The surface that the binder covers on this target, a DUF4325 domain-containing protein from Flavobacteriaceae, is mostly helical and mixes polar, charged and hydrophobic side chains. The binder is a nanobody with three binding loops, CDR1 to CDR3. All structures and binding outcomes here come from computation, not from measurement.

Target sequence: MTRKTNILSITSNTSTNLDGDLFFDFLKDNAVNDTVIVSIPGHVNLSSSFLNSSFGKYIDVFGMSKFKQNIKVSCNQSIFKQIKKYVDFYSDLVS

Starting nanobody: EVQLVESGGGLVQAGGSLRLSCAASGRTISNFLMGWFRQAPGKERTFVARIGPSGRRLYYADSVKGRFTISRDNAKNTVYLQMNSLKPEDTAIYYCAAMDLTLMPKEYQYWGQGTQVTVSS

A model of the two together, with the target as the first chain:
């Protein structure tokens, strides 16, 4: 079952590693055995700390393949590019 | 700023074991990618092992796979390298290295001064 969820319903802010930890807990509970669509409003700023402790931690724990399979984002192009830049960086860490 | 200090090196007979520690200070390393490297006399520094921030994703050089285990204790701000079944070719200075993933760096940013491991036959 695929669920669409607004990121701000999961965490009130997206600026700290603690905010990212809250989002990671949601992903761990909902996006390992199922697909989740995360809606990110255009006014939201995603900090590097947030991305690291959320999407980065997810990839660290479950792997890139699981991330690509189960986590989809609904957002504007600017936010999508930001997320893609971070995810591509993480992919390149495999030495 | 992060400082890394390795310890636990020494002289050991082939087949023996050592446990290296890397104590970090200055900043918590719970969100860092951590690694171990080694440098034998007259040779370039080479990769040994790395561990992701959660401690769940581990990667080893082929030459040490099955014999070495990397681990971390984020509460103690410390990374470990358990080295078993040691061979003379494991003789080197072992370096701890750290990468702050929030900066999206292309290489390890912080390095310790190293600890000597000598394996005699």
């Amino acid at each position: 079952m695929t669920r669409k969820t607004n990121i701000l319903s999961i965490t009130s802010n997206t600026s700290t590693n603690l905010d990212g930890d809250l989002f990671f807990d949601f992903l761990k509970d909902n996006a390992v055995n199922d697909t989740v669509i995360v809606s990110i409003p255009g006014h939201v700023n995603l900090s590097s700390s947030f991305l690291n402790s959320s999407f980065g931690k997810y990839i660290d724990v479950f792997g890139m393949s699981k991330f690509k399979q189960n986590i989809k984002v609904s957002c504007n192009q600017s936010i999508f590019k930001q997320i893609k830049k971070y995810v591509d960086f993480y992919s390149d860490l495999v030495s | 700023e992060v400082q890394l200090v390795e310890s636990g090196g020494g002289l050991v007979q082939a087949g023996g074991s050592l446990r290296l520690s890397c104590a970090a200070s200055g900043r918590t390393i719970s969100n860092f990618l951590m690694g171990w490297f080694r440098q034998a006399p007259g040779k370039e520094r080479t990769f040994v092992a790395r561990i992701g921030p959660s401690g769940r994703r581990l990667y080893y050089a082929d030459s040490v796979k099955g014999r070495f285990t990397i681990s971390r204790d984020n509460a103690k701000n410390t990374v470990y390298l358990q080295m078993n079944s040691l061979k003379p070719e494991d003789t080197a200075i072992y370096y701890c290295a750290a990468m702050d993933l929030t900066l999206m760096p292309k290489e390890y940013q912080y390095w310790g001064q190293g600890t000597q491991v000598t394996v005699s036959s």

Residues are numbered sequentially along each chain, not by an antibody scheme. Each round makes one or more swaps in the working design, the best nanobody so far, and is compared with it.

## Round 1: P105S

Binder Pro105, in CDR3, becomes serine. Its contacts are unknown, because the starting nanobody cannot be placed reliably on the target. With P105S, predicted binding improves, and the swap is kept.

The nanobody now has a defined position, with Ser105 just grazing target Phe89. So small a contact explains little; removing proline's backbone constraint may let the loop settle.

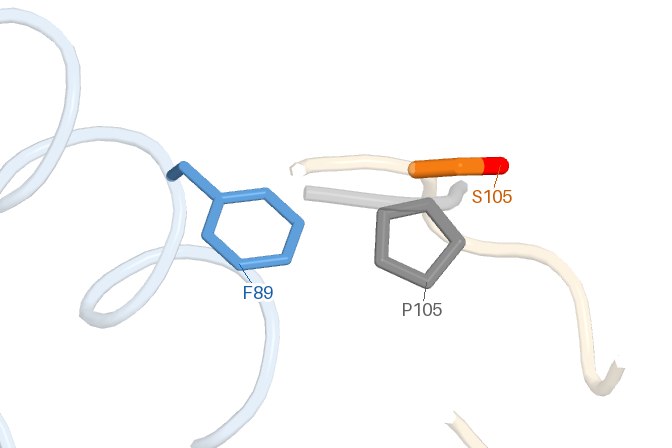
P105S beside target Phe89, with the old side chain gray, the new one orange and the target's residues blue. Throughout, dashed lines are the polar contacts of just the one model drawn; a bond that most other predictions lack is treated as absent in the text.

## Round 2: R50E+T102V

In CDR2, Arg50 hydrogen-bonds to the backbone of target Leu93. In CDR3, Thr102 rests against target Ser48, Ser49 and Asn52, with a backbone hydrogen bond to Ser48. Binding after R50E+T102V is predicted to be reduced, and neither swap is kept.

The variant has no dependable placement. Glutamate reverses a charge and cannot donate arginine's hydrogen bond, while valine removes a hydroxyl beside a polar patch. Either could be responsible.

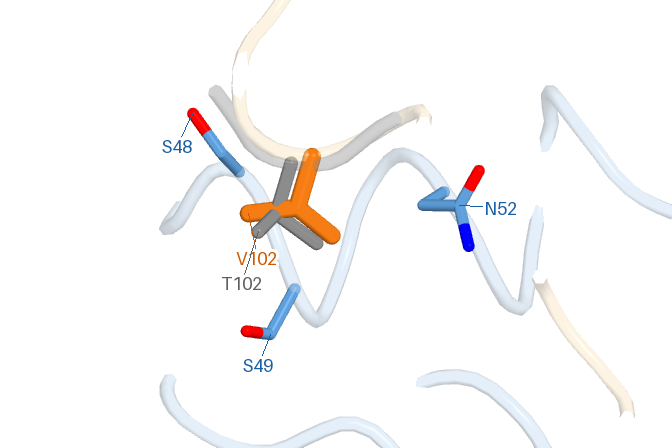
T102V with target Ser48, Ser49 and Asn52.

## Round 3: P53L+K106R

Pro53 in CDR2 lies against target Asp60. Lys106 in CDR3 touches target Asp92 and Leu93, forming a salt bridge with the aspartate. The short prediction for P53L+K106R: likely better binding. Both swaps join the working design.

Leu53 packs against target Asn52 and Tyr90 and makes backbone hydrogen bonds to Asp60 and Tyr90, while Arg106 retains the salt bridge. Binder Asn31 gains hydrogen bonds to target Asn17 and Ser49, although binder Arg56 and Thr102 lose theirs to target Val61 and Ser48. Leucine offers a backbone NH and a longer reach than proline, which may help, but the two swaps cannot be credited separately.

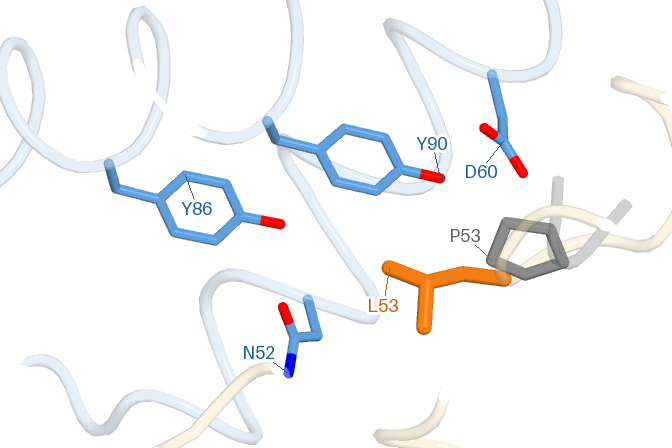
P53L with target Asn52, Asp60, Tyr86 and Tyr90.

## Round 4: S54T+R106I

Ser54 in CDR2 holds target Asp60 through side-chain and backbone hydrogen bonds, and binder Arg106 pairs with target Asp92. If we introduce S54T+R106I, we see much looser predicted binding, so the pair is dropped.

Thr54 preserves the hydrogen bonds and also reaches target Lys57. Ile106 only brushes target Phe89 and Leu93. The missing salt bridge is the likelier cause, though this round does not isolate it.

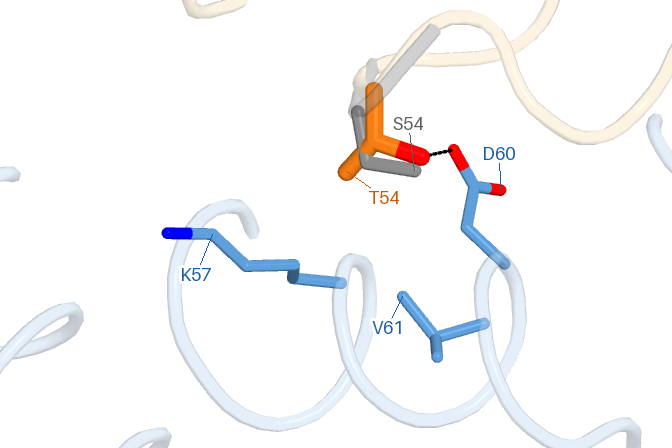
S54T with target Lys57, Asp60 and Val61.

## Round 5: R57T

Arg57 in CDR2 leans on target Asp60 and hydrogen-bonds to the target backbone at Ile59 and Asp60. What happens to predicted binding with R57T is that it stays about level. The working design retains arginine.

Thr57 hydrogen-bonds to both the backbone and side chain of target Asp60 and touches target Val94. Binder Gly55 gains a backbone bond to Asp60 as Leu53 loses one. A short polar residue apparently compensates for the long one.

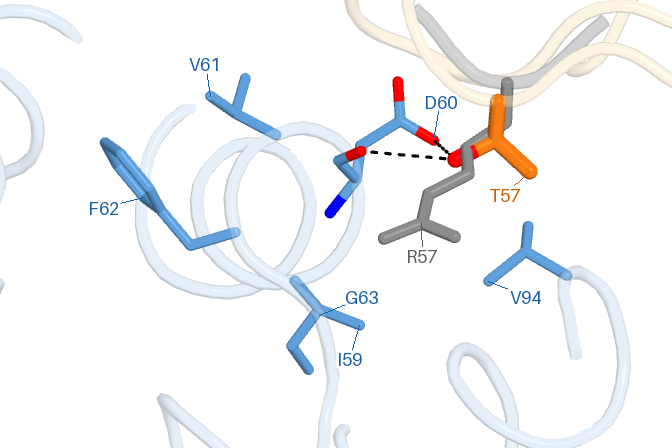
R57T with target residues Ile59 through Gly63, and Val94.

## Round 6: R57L

The same binder arginine, with its bonds to the target backbone, now becomes leucine. Under R57L, the interface is predicted to become weaker, and the swap is set aside.

Leu57 sits against target Asp60 and Val94 but makes no hydrogen bond. The comparison with threonine suggests that hydrogen bonding matters more here than positive charge.

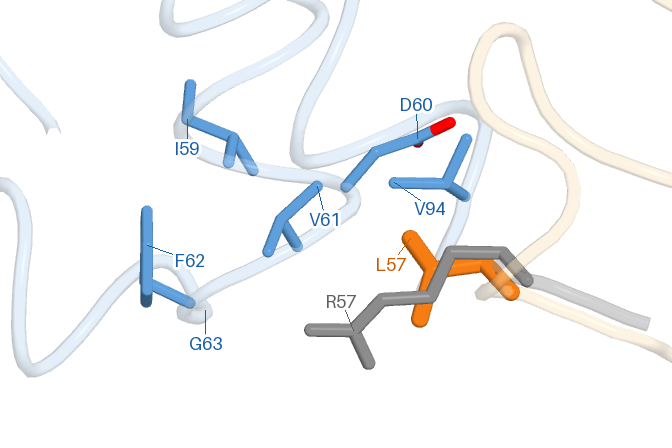
R57L with target residues Ile59 through Gly63, and Val94.

## Round 7: G55L

Gly55 in CDR2 makes only glancing contact with target Asp60. With G55L, modelled binding weakens, so glycine stays.

Leu55 finds no lasting partner on the target. Glycine can adopt backbone angles that other residues resist, and the loop may need that freedom.

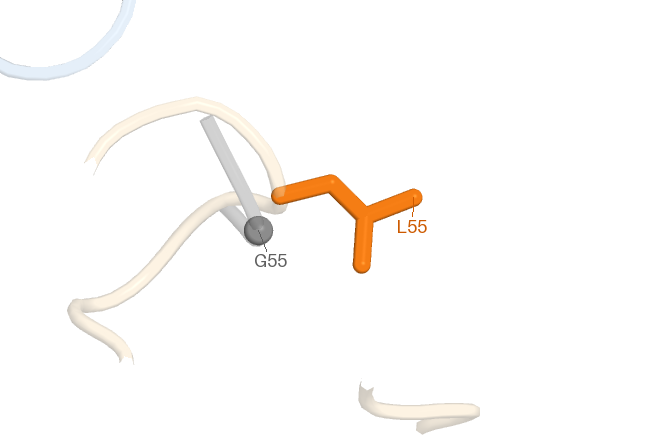
G55L, with no target residue near enough to draw.

## Round 8: G52L

Gly52, also in CDR2, lightly touches target Asp60 and Tyr90. Computed binding after G52L is essentially unchanged, and the swap is not carried forward.

Leu52 fits against target Asp60, Leu93 and Val94. However, binder Leu53 loses its backbone bond to target Tyr90, and binder Met99 loses its packing against target Leu93. The gains and losses plausibly cancel.

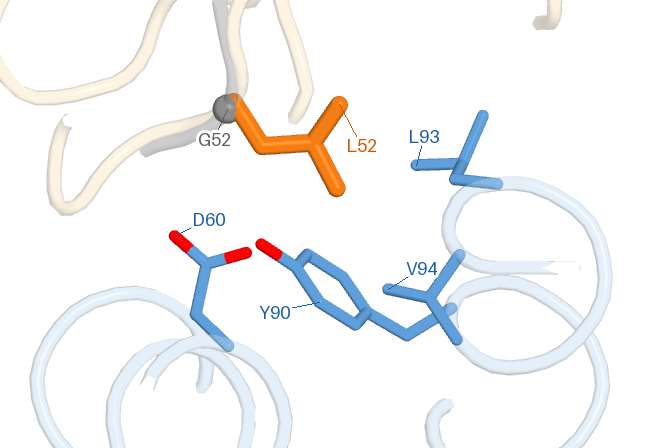
G52L with target Asp60, Tyr90, Leu93 and Val94.

## Round 9: L53N

Binder Leu53 lies against target Asn52 and Tyr90, with backbone bonds to Asp60 and Tyr90. The short prediction for L53N: likely far worse binding. Leucine remains.

No reliable complex emerges. Asparagine is close to leucine in size but polar, which suggests that this site favors a hydrophobic side chain.

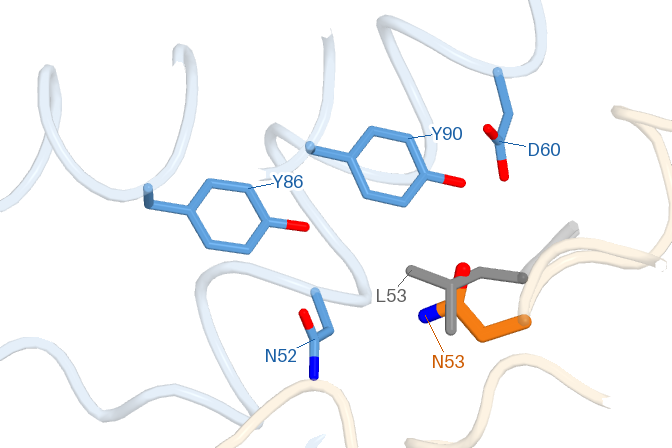
L53N with target Asn52, Asp60, Tyr86 and Tyr90.

## Round 10: L53I+R57K

These conservative swaps replace binder Leu53, which contacts target Asn52 and Tyr90, and binder Arg57, which bonds to the target backbone. If we introduce L53I+R57K, we can expect looser binding. Neither is adopted.

Ile53 packs against target Asn52, Gly56 and Tyr90, and the new lysine against target Asp60 and Val94. Both positions lose their hydrogen bonds, and either loss could explain the result.

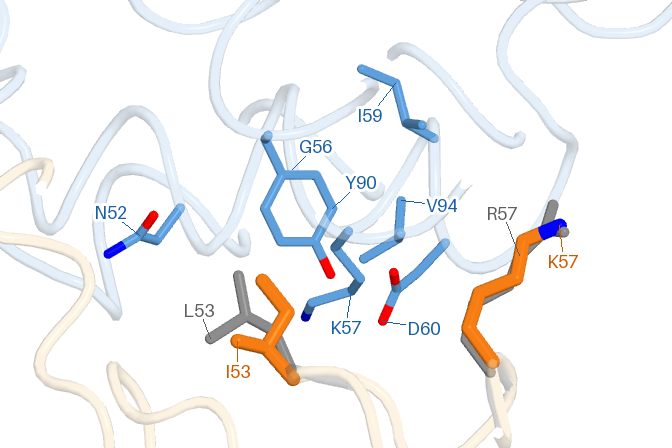
L53I+R57K with target Asn52, Gly56, Lys57, Ile59, Asp60, Tyr90 and Val94.

## Round 11: R106L

Binder Arg106, the salt-bridge partner of target Asp92, now changes alone. What happens to predicted binding with R106L is that it falls sharply, so arginine stays.

The nanobody can no longer be positioned with confidence. Together with round 4, this points to a need for positive charge opposite the aspartate.

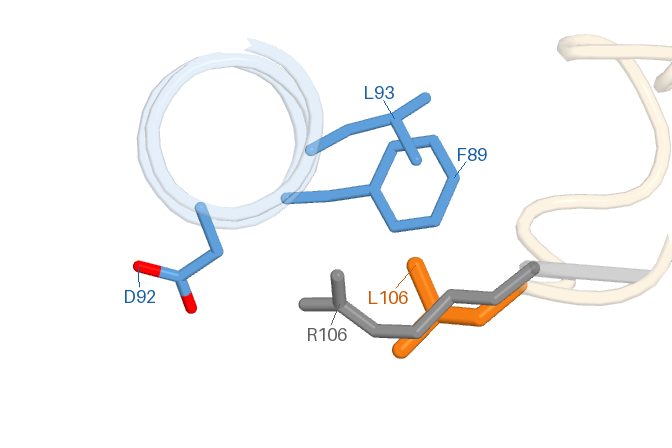
R106L with target Phe89, Asp92 and Leu93.

## Round 12: Y108F

Tyr108 in CDR3 has no persistent contact with the target, and the swap removes only its hydroxyl. Under Y108F, the modelled interface becomes stronger, and Phe108 enters the working design.

Phenylalanine makes no steady contact either, so the contacts do not explain the gain. An effect on loop shape is possible.

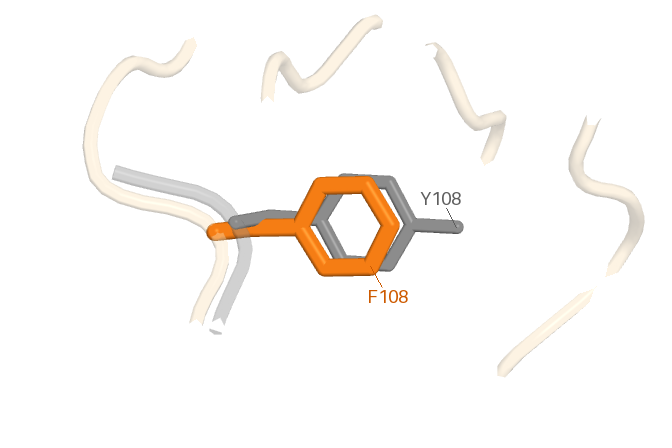
Y108F, with no target residue near enough to draw.

## Round 13: N31S+L53N

Asn31 in CDR1 hydrogen-bonds to target Asn17, Ser49 and Asn52, while binder Leu53 rests on target Asn52 and Tyr90. With N31S+L53N, predicted binding weakens greatly, and the pair is discarded.

Again there is no trustworthy placement. L53N did similar damage alone, so this round says little about serine at binder position 31.

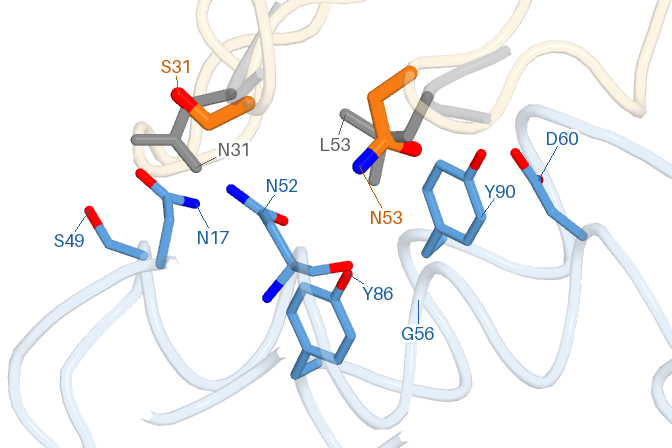
N31S+L53N laid onto the earlier design's pose, with target Asn17, Ser49, Asn52, Gly56, Asp60, Tyr86 and Tyr90.

## Round 14: L53H

Histidine now replaces binder Leu53 beside target Asn52, Asp60 and Tyr90. Binding after L53H is predicted to be greatly reduced, and the working design keeps leucine.

His53 hydrogen-bonds to target Asn52 and Tyr90 and presses against target Gly56, Asp60 and Tyr90. Meanwhile, binder Asn31 loses its bonds to target Asn17 and Ser49. The polar ring seems a poor substitute for leucine and may shift CDR1, showing how new local bonds can come with costs elsewhere.

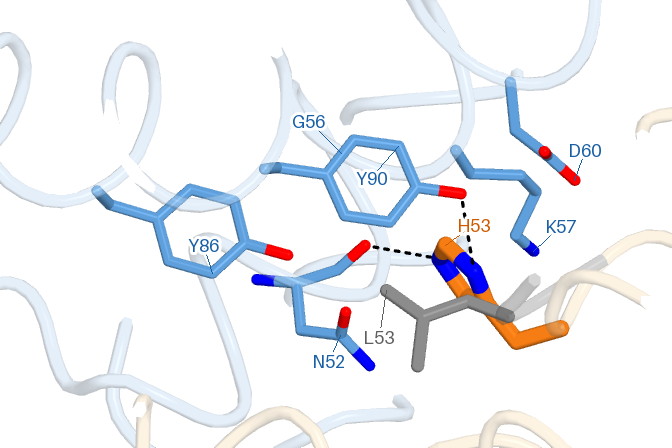
L53H with target Asn52, Gly56, Lys57, Asp60, Tyr86 and Tyr90.

## Round 15: G55L

Binder Gly55, which skims target Asp60, becomes leucine again, now with Phe108 present. The short prediction for G55L: likely worse binding. Glycine is retained.

Leu55 still has no stable target contact. Binder Ser30 and Leu53 gain packing against target Asn17 and Gly56, respectively, while binder Tyr59 loses a hydrogen bond to the backbone of target Ser95. The repeated result supports a structural role for glycine.

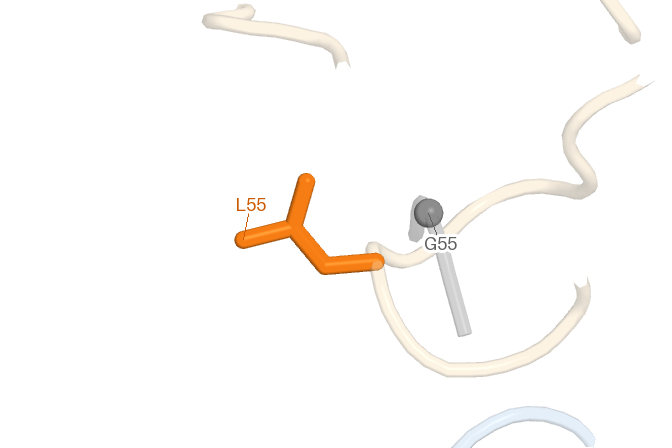
G55L, with no target residue close enough to show.

## Round 16: M99I

Met99 in CDR3 packs against target Leu93. If we introduce M99I, we see much tighter predicted binding, and the swap is kept.

Ile99 itself only grazes that leucine. Elsewhere, binder Leu53 gains packing against target Gly56 and binder Ser54 against target Lys57, while binder Tyr59 loses its bond to target Ser95. The shorter, stiffer side chain may let CDR2 seat better, though the contacts do not fully explain so large a gain.

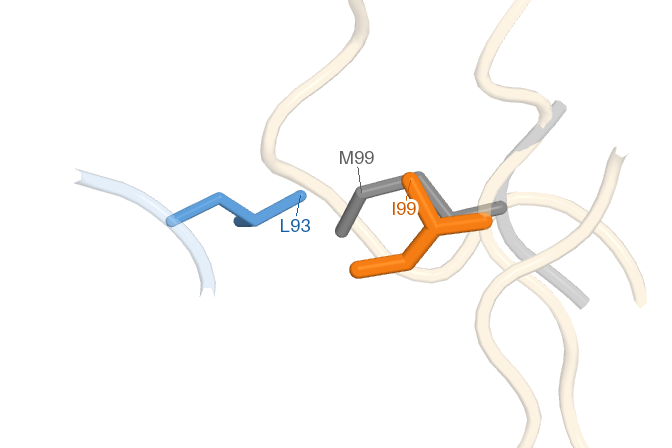
M99I with target Leu93.

## The final design and what the target wants

The best design overall comes from round 16 and carries P53L+M99I+P105S+K106R+Y108F. It has a confidently modelled interface and is predicted to bind far better than the starting nanobody.

Final nanobody: EVQLVESGGGLVQAGGSLRLSCAASGRTISNFLMGWFRQAPGKERTFVARIGLSGRRLYYADSVKGRFTISRDNAKNTVYLQMNSLKPEDTAIYYCAAIDLTLMSREFQYWGQGTQVTVSS

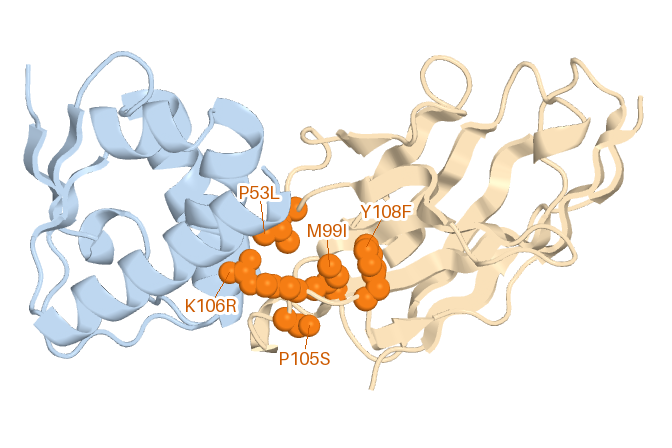
The whole final complex, with the target pale blue, the binder pale orange and side chains that differ from the start as orange spheres.

In CDR2, the predictions favor leucine at position 53, against target Asn52, Gly56 and Tyr90. They also favor hydrogen bonding around target Asp60, supplied by binder Ser54 and by arginine or threonine at binder position 57. In CDR3, they favor a positive side chain at 106 facing target Asp92, along with Ile99, Ser105 and Phe108, which probably help indirectly.

Other contacts in the final model have not been tested individually. Binder Asn31 bonds to the target's polar patch at Asn17, Ser49 and Asn52, binder Thr102 meets target Ser48, and binder Arg50 bonds to the backbone of target Leu93. Binder Leu33, Leu101 and Met104 cover the target's hydrophobic stretch of Tyr86, Phe89, Tyr90 and Leu93.

On the binder, the predictions argue against asparagine or histidine at 53, leucine at 55 or 57, and an aliphatic residue at 106. They also disfavor the pairs R50E+T102V and L53I+R57K.